# Mutating a minibinder against the probable quinol monooxygenase YgiN

An arginine projects from a helix of YgiN, a probable quinol monooxygenase from Actinomycetes, beside a patch of nonpolar side chains. Such a residue offers a binder both a charged tip for salt bridges and a hydrocarbon stem for packing. An 84-residue minibinder was modelled against this site, and each candidate was made by mutating the best design so far, called the parent. All structures and effects were computed, not measured in an experiment.

Target sequence: MDLHVVAELHARPGREDRLRTALEAMIEPSLAEPGCLDYRPYADPNDPARMVVVERWHGPDALEAHFATPHFRHIAEVLDLILAEPMTLYRLVPE

Starting binder sequence: SIISEVIELAREMAKENPTGDEAFKRLKEKMEKLGASDDLKEDILLVFVKQVAAAVLKTGPTDPKLRIDLNEFIKGLEELAKQR

Modelled complex:
Amino acid sequence: MDLHVVAELHARPGREDRLRTALEAMIEPSLAEPGCLDYRPYADPNDPARMVVVERWHGPDALEAHFATPHFRHIAEVLDLILAEPMTLYRLVPE
Amino acid sequence: SIISEVIELAREMAKENPTGDEAFKRLKEKMEKLGASDDLKEDILLVFVKQVAAAVLKTGPTDPKLRIDLNEFIKGLEELAKQR
């Protein structure tokens, strides 16, 4: 069963371009994961420091595998420097 | 400059063929010893992460001993130095 995810990220002041760069770097490696069905970052037109990533995965195990990848592990450490607060992850429940 | 010192570290590491994890750890330690600002650390680490992404596309996302192309990392650092 597909798992739909929204990740919400909020850059520290002056780090907006770096947040965008980090999330752009994640697109192709994430899509290369066998469990990844979709991985789309979006910027908030009302707040340049805020981005979301709309994601779709083959299931919870695929999402857990994503967290173990080299691209995620390294980007997470860079995000610790860039983000004003920890990333929020929403796992969307189907109706 | 701090970027020049990091380039020299990357050249040393290129001779040793470390994993990406080993290279990342040494990079962070070096920048801390050199007193790099958060601003500079973020730029350098983003150059590194782009090379991790390239390596994943080349060898797959599940290799725990993933190795990055340190020569490409050096090129990225040289470009960063021109921009700063």
């Amino acid at each position: 069963m597909d798992l739909h995810v929204v990740a919400e990220l909020h850059a520290r002041p002056g780090r907006e371009d770096r947040l965008r760069t980090a999330l752009e770097a994640m697109i192709e490696p994430s899509l290369a994961e066998p469990g990844c069905l979709d991985y789309r970052p979006y910027a908030d037109p009302n707040d340049p420091a805020r981005m979301v990533v709309v994601e779709r995965w083959h299931g919870p195990d695929a999402l857990e595998a994503h967290f173990a990848t080299p691209h995620f592990r390294h980007i997470a450490e860079v995000l610790d420097l860039i983000l004003a607060e920890p990333m929020t992850l929403y796992r969307l429940v189907p109706e | 400059s701090i970027i020049s010192e990091v380039i020299e570290l990357a050249r040393e590491m290129a001779k040793e063929n470390p994993t990406g994890d080993e290279a990342f750890k040494r990079l962070k330690e070096k920048m801390e010893k050199l007193g790099a600002s958060d601003d500079l650390k973020e730029d350098i680490l983003l150059v590194f992460v782009k090379q991790v992404a390239a390596a994943v596309l080349k060898t797959g996302p599940t290799d725990p001993k993933l190795r990055i192309d340190l020569n490409e990392f050096i090129k990225g650092l040289e470009e960063l130095a021109k921009q700063r």

The binder's third helix ran from that arginine, target Arg18, past target Val78 and His74 to target Pro29. Its second helix faced target Arg73, His74 and Glu77, while a binder loop reached target Glu33 and Pro70.

## D39M

D39M caused a large decrease in predicted affinity. In the parent, Asp39 on the binder's third helix formed a salt bridge and a backbone hydrogen bond with target Arg18. Methionine is uncharged, so loss of the ion pair was a likely cause, although the candidate could not be placed reliably on the target.

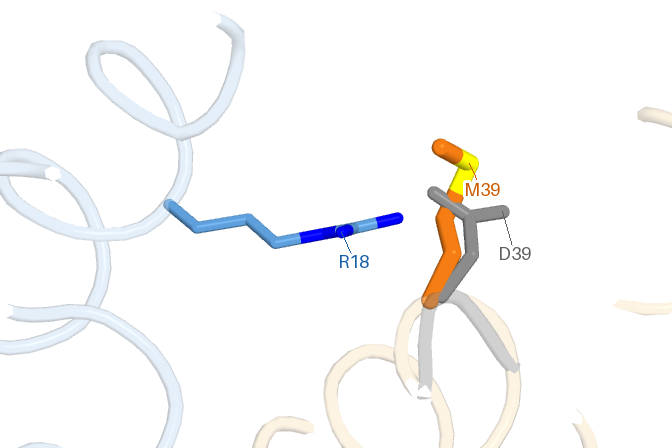
D39M laid onto the parent's pose beside target Arg18, with the old side chain gray, the new one orange and the target residue blue. Throughout, dashed lines are the polar contacts of just the one model drawn; only those that persist from model to model count as bonds in the text.

## D21Q + K28Y + V52Q

Predicted affinity fell sharply with D21Q + K28Y + V52Q, and the binding mode became uncertain. On the binder's second helix, Asp21 had paired with target Arg73 and hydrogen-bonded to target His74, while Lys28 had paired with target Glu77. Binder Val52, on the third helix, had rested against target Pro70, His71 and His74. Either the removal of charges or the polar amide in a packing position could have been responsible.

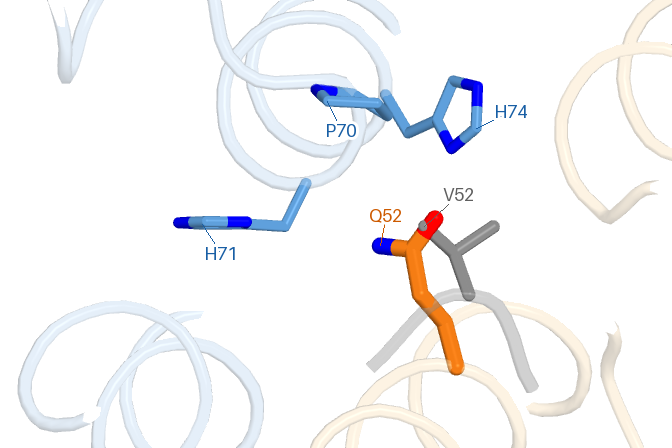
V52Q with target Pro70, His71 and His74.

## K28E + D43E + V56F

The combination K28E + D43E + V56F decreased predicted affinity. Binder Glu28 put a negative charge near target Glu77, replacing a salt bridge with probable repulsion. On the third helix, Glu43 kept the aspartate's salt bridge to target Arg18 and added packing. Binder Phe56 retained the valine's contacts with target Pro29 and His71 and also reached Ala32 and Glu33, while binder Pro61 lost its contact with that glutamate. The charge reversal was a plausible cause, but it was not tested alone.

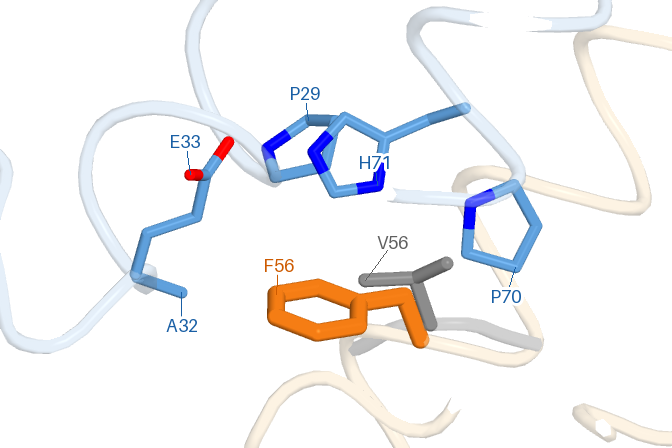
V56F among target Pro29, Ala32, Glu33, Pro70 and His71.

## L46E

With L46E, predicted affinity dropped steeply. Leu46, in the binder's third helix, had fitted against target Arg18, Ala22 and Val78. A glutamate might seem a good partner for the arginine, but it would probably have to shed water next to nonpolar side chains. No dependable complex emerged to confirm this explanation.

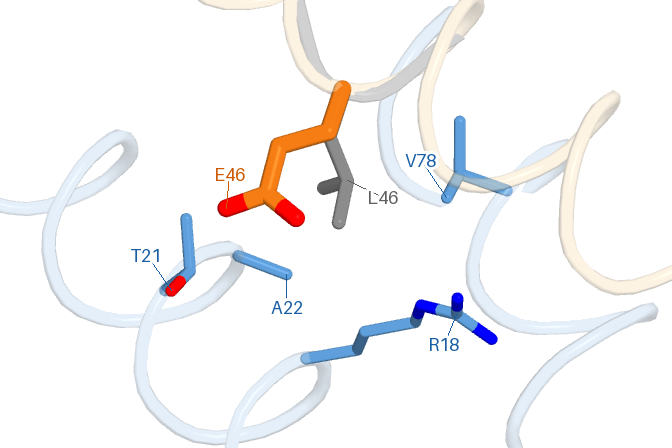
L46E superimposed on the parent's pose, with target Arg18, Thr21, Ala22 and Val78.

## D38Y + P61S

D38Y + P61S greatly decreased predicted affinity and left the binder's placement in doubt. Asp38, early in the third helix, had only grazed target Arg15, whereas Pro61 in the binder's loop had lain against target Glu33. Serine may have loosened the loop, and tyrosine removed a negative charge near an arginine, but the effects could not be separated.

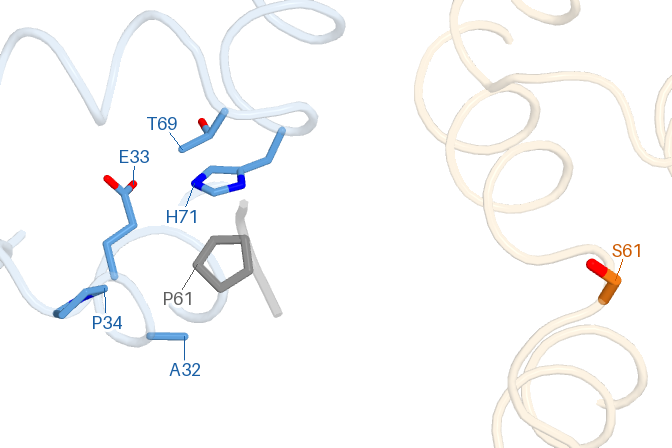
P61S on the parent's pose, near target Ala32, Glu33, Pro34, Thr69 and His71.

## L45W

L45W increased predicted affinity. Like the leucine before it, Trp45 on the binder's third helix contacted target Val78, and binder Phe48 now settled against target His74. The larger indole may have filled out the nonpolar interface and adjusted the packing nearby. This candidate became the parent.

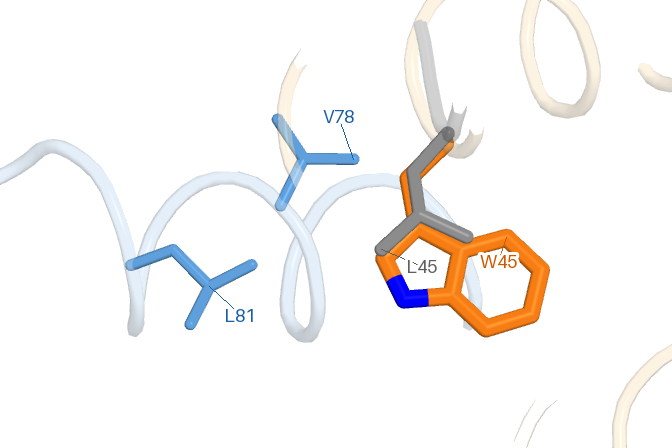
L45W beside target Val78 and Leu81.

## E42V + D63F

Predicted affinity was essentially unchanged by E42V + D63F. Glu42 on the binder's third helix had formed salt bridges with target Arg15 and Arg18 and packed against them as well as Leu81 and Ile82. Valine gave up the bridges but kept the packing, except with Arg15, and binder Asp39 switched its salt bridge from target Arg18 to Arg15. In the binder's loop, Asp63 had brushed target Pro70, and Phe63 found no lasting partner. Neither mutation was kept.

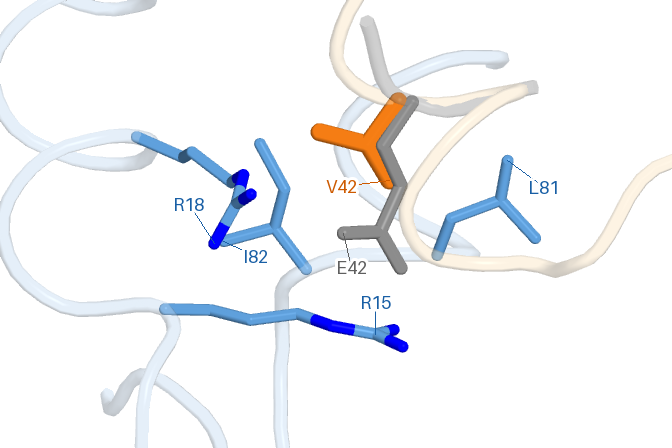
E42V with target Arg15, Arg18, Leu81 and Ile82.

## F24S + K41F + P61N

F24S + K41F + P61N produced a large decrease in predicted affinity, with no trustworthy bound structure. Phe24 on the binder's second helix had covered target His74 and Glu77, a surface that serine is probably too small to span. Binder Lys41 had made only marginal contact with target Leu81, and binder Pro61 had met target Glu33. Any of these mutations could have contributed.

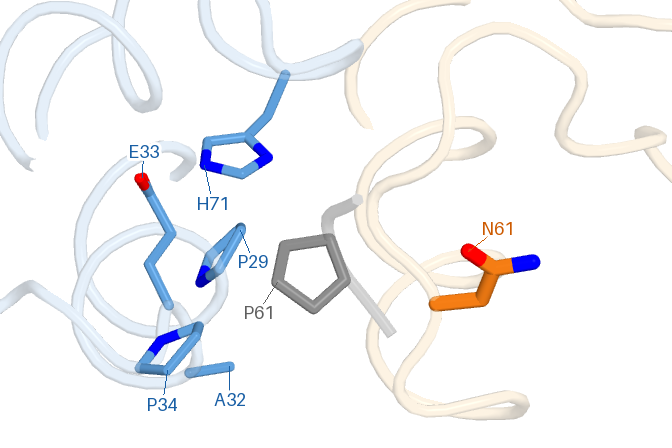
P61N overlaid on the parent's pose, with target Pro29, Ala32, Glu33, Pro34 and His71.

## L46D

L46D lowered predicted affinity severely, and the modelled complex was unreliable. In this parent, binder Leu46 touched target Arg18, Thr21, Ala22 and Val78. Aspartate fared as glutamate had, suggesting that this largely nonpolar patch disfavored a carboxylate of either length.

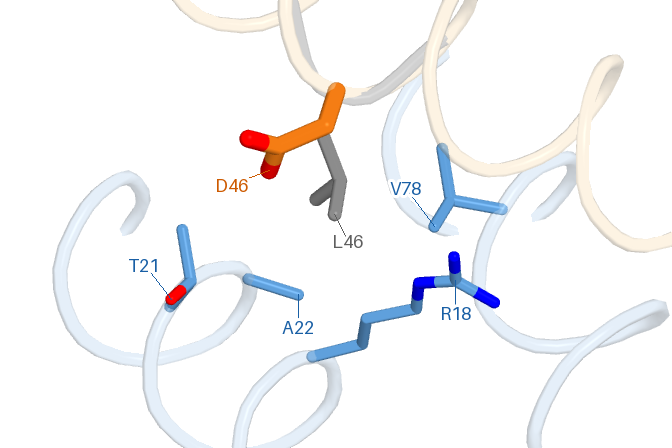
L46D on the parent's pose, facing target Arg18, Thr21, Ala22 and Val78.

## E42I

The single mutation E42I sharply decreased predicted affinity. Isoleucine could not reproduce the salt bridges from binder Glu42 to target Arg15 and Arg18. Valine had also lacked them, however, and was tolerated alongside D63F, so lost charge was an incomplete explanation. With the candidate's position on the target uncertain, the contacts did not settle the matter.

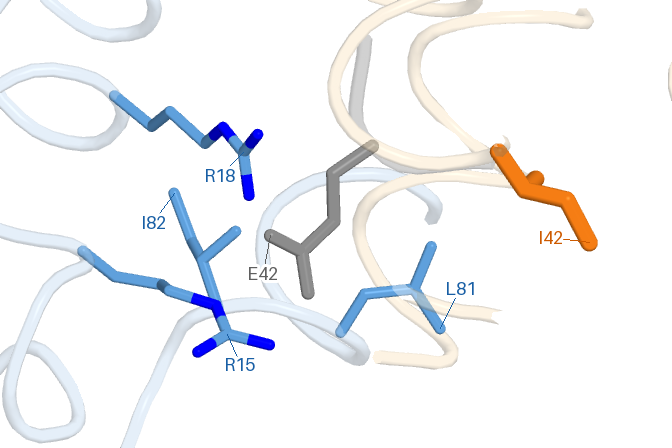
E42I laid onto the parent's pose, with target Arg15, Arg18, Leu81 and Ile82.

## P61V

Predicted affinity decreased greatly with P61V, and no well-defined binding mode remained. Binder Pro61 had leaned on target Glu33. Because proline restricts the backbone, it may have held this version of the loop against the target in a way that valine, though also nonpolar, could not.

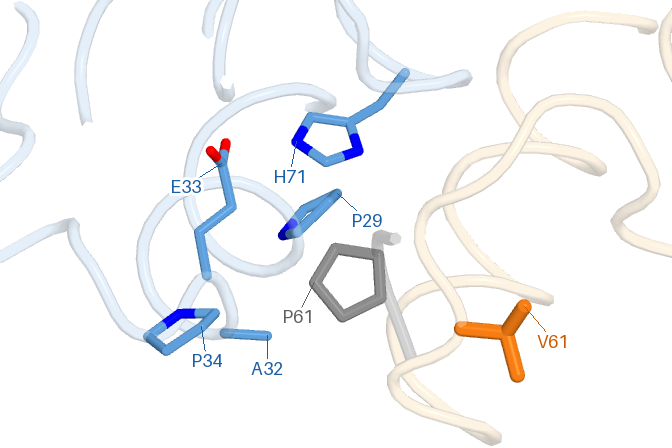
P61V on the parent's pose, beside target Pro29, Ala32, Glu33, Pro34 and His71.

## F48H

F48H led to a decrease in predicted affinity. His48 on the binder's third helix still lay against target His74, as phenylalanine had, so no lost contact accounted for the result. The smaller, more polar imidazole may simply have been a poorer packing partner.

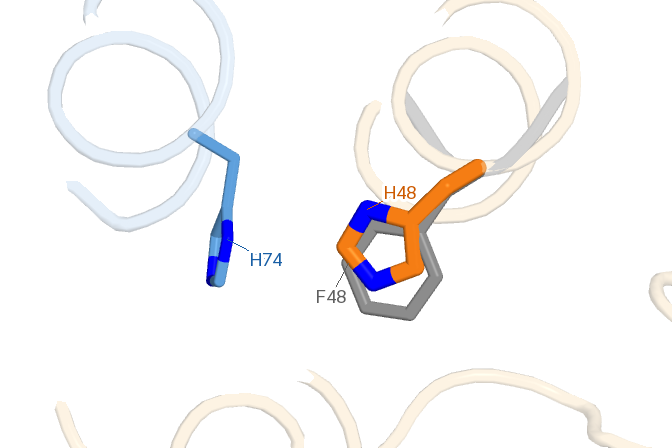
F48H next to target His74.

## L57V + P61I

Together, L57V + P61I reduced predicted affinity by a wide margin and left the pose unresolved. Leu57, late in the binder's third helix, had contacted target Glu28, and binder Pro61 had contacted target Glu33. The similar result with P61V pointed toward the loop mutation, without excluding an effect of L57V.

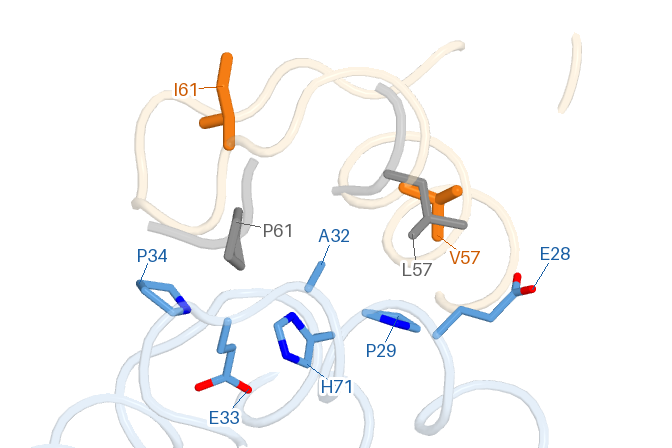
L57V + P61I overlaid on the parent's pose, with target Glu28, Pro29, Ala32, Glu33, Pro34 and His71.

## G20A

G20A raised predicted affinity. Both glycine and alanine at this position in the binder's second helix only skimmed target His74, so the contacts did not explain the gain. Alanine favors helices more than glycine does and may have steadied the segment carrying binder Asp21 and Phe24. The new parent contained G20A and L45W.

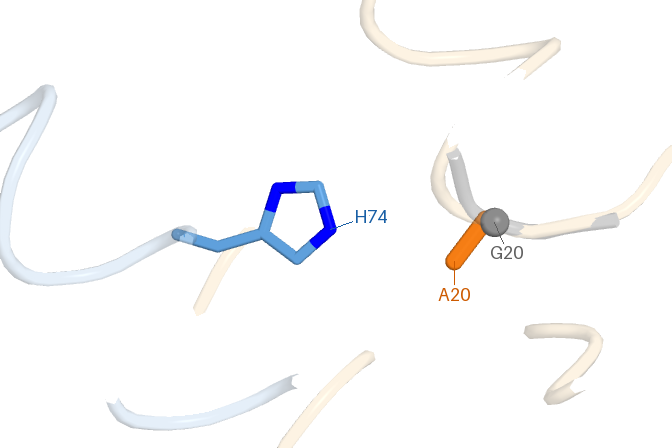
G20A near target His74.

## F24N + K28R + E42Y

For F24N + K28R + E42Y, the decrease in predicted affinity was large, and the binder could not be positioned with confidence. Binder Asn24 lacked the ring that had covered target His74 and Glu77, although binder Arg28 preserved the charge that had paired with Glu77. Binder Tyr42 put a bulky neutral ring where glutamate had bridged target Arg15 and Arg18. Lost packing and crowding were both possible causes.

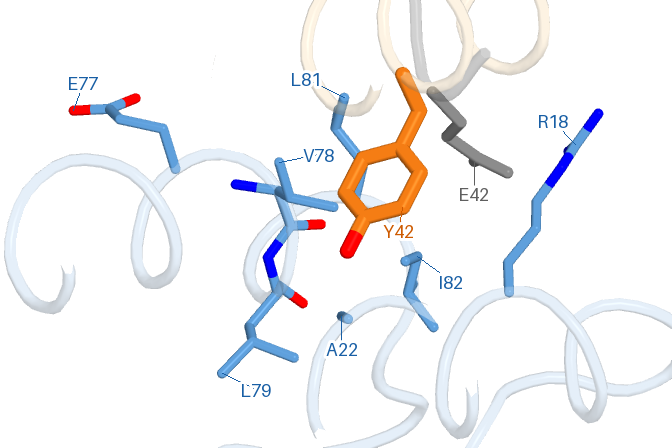
E42Y on the parent's pose, among target Arg18, Ala22, Glu77, Val78, Leu79, Leu81 and Ile82.

## E42I + L57V

Predicted affinity increased with E42I + L57V. Binder Ile42 lost the glutamate's salt bridges but kept its packing against target Arg15, Arg18, Leu81 and Ile82. Nearby, binder Asp39 gained a salt bridge to target Arg15 and packing against Arg18, and binder Lys41 closed onto target Leu81. Binder Val57 retained the contact with target Glu28 and added Pro29.

Both mutations were carried forward, although each had appeared in a much poorer candidate. Here Ala20 was present and Pro61 intact, so the reversal suggested that their effects depended on the surrounding binder sequence. Neither could be credited alone.

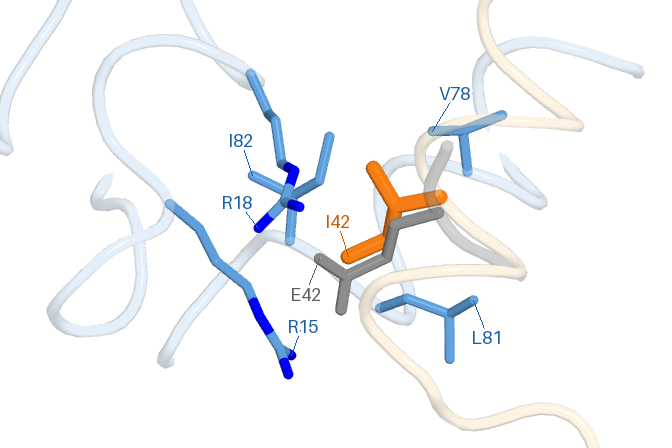
E42I with target Arg15, Arg18, Val78, Leu81 and Ile82.

## L70F

L70F left predicted affinity about the same. Neither side chain at this position in the binder's fourth helix touched the target consistently. Elsewhere, binder Trp45 gained contacts with target Glu77 and Leu81, while binder Val52 lost contact with target His71. These indirect shifts may have offset each other, and the parent was retained.

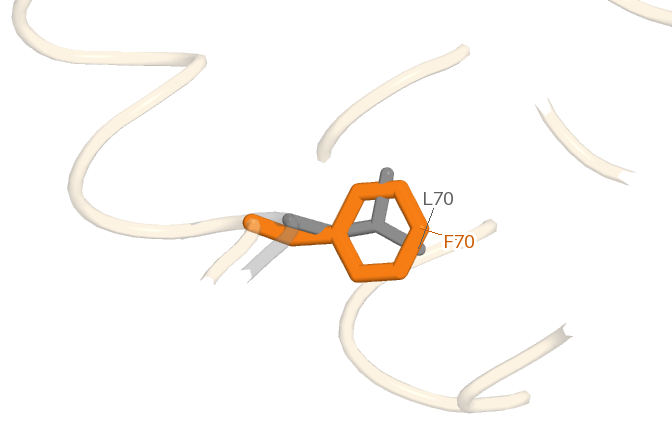
L70F, with no target residue close enough to be drawn.

## W45L + P61Q + T62L

W45L + P61Q + T62L brought an increase in predicted affinity. In the binder's loop, Gln61 gave up the proline's contact with target Glu33, but Leu62 took it over from a position where threonine had made no stable contact. This handover may explain why replacing proline was tolerated here. The restored binder Leu45 still met target Val78, although binder Lys41 and Phe48 lost their packing against target Leu81 and His74, respectively. The mutations were kept as a group, their separate effects unknown.

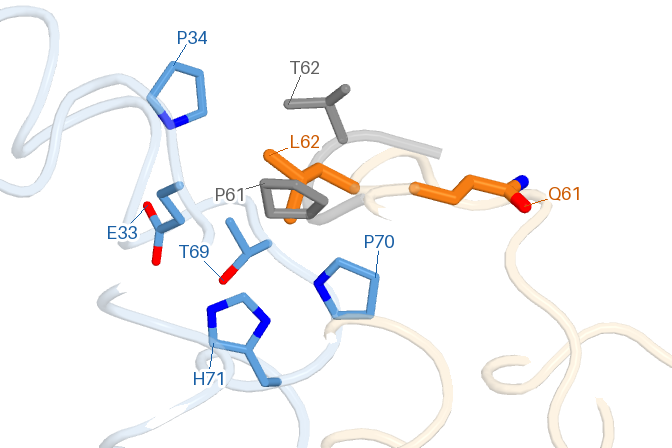
P61Q + T62L, with the old binder laid onto the new pose beside target Glu33, Pro34, Thr69, Pro70 and His71.

## G20A + E42I + L57V + P61Q + T62L

The last candidate was the best overall and differed from the start by these five mutations, position 45 having returned to leucine. Its predicted affinity was far higher than that of the starting design, and its interface was modelled with confidence.

Final binder sequence: SIISEVIELAREMAKENPTADEAFKRLKEKMEKLGASDDLKIDILLVFVKQVAAAVVKTGQLDPKLRIDLNEFIKGLEELAKQR

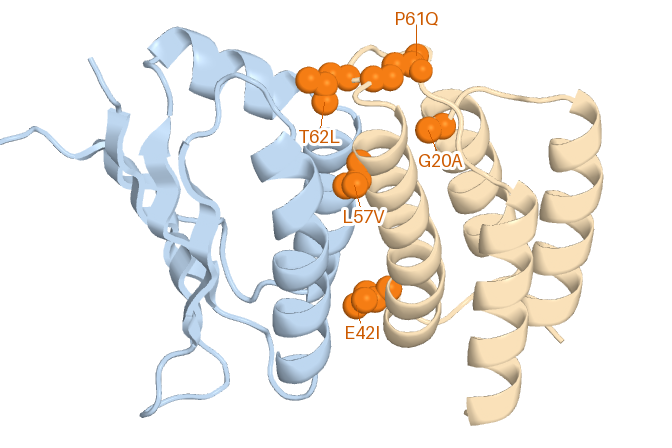
The final complex, with the target pale blue, the binder pale orange and the side chains that differ from the start as orange spheres.

## What the predictions favored

The predictions favored a nonpolar face along the binder's third helix. Leu46 lay against target Arg18, Thr21, Ala22 and Val78, with binder Leu45 also on Val78 and binder Val49 on target His74 and Ile75. The compact binder residues Val52, Ala53, Val56 and Val57 continued this face toward target Pro29, Pro70 and His71. An aromatic side chain at binder position 24 covered target His74 and Glu77, and alanine was preferred to glycine at position 20 of the same helix.

Complementary charges bordered that face: binder Asp39 paired with target Arg15 and Arg18, binder Asp43 with target Arg18, binder Asp21 with target Arg73, and binder Lys28 with target Glu77. Isoleucine at binder position 42 was favored only in the company of Ala20 and Val57. Every parent also kept a nonpolar loop residue, either Pro61 or Leu62, against target Glu33.

The clearest choices to avoid in the binder were an acid at position 46, methionine in place of Asp39 and histidine in place of Phe48. The predictions also disfavored replacing Pro61 without supplying another partner for target Glu33. Small polar residues at binder position 24 and a negative charge at position 28 looked unfavorable too, although that evidence came only from combined mutations.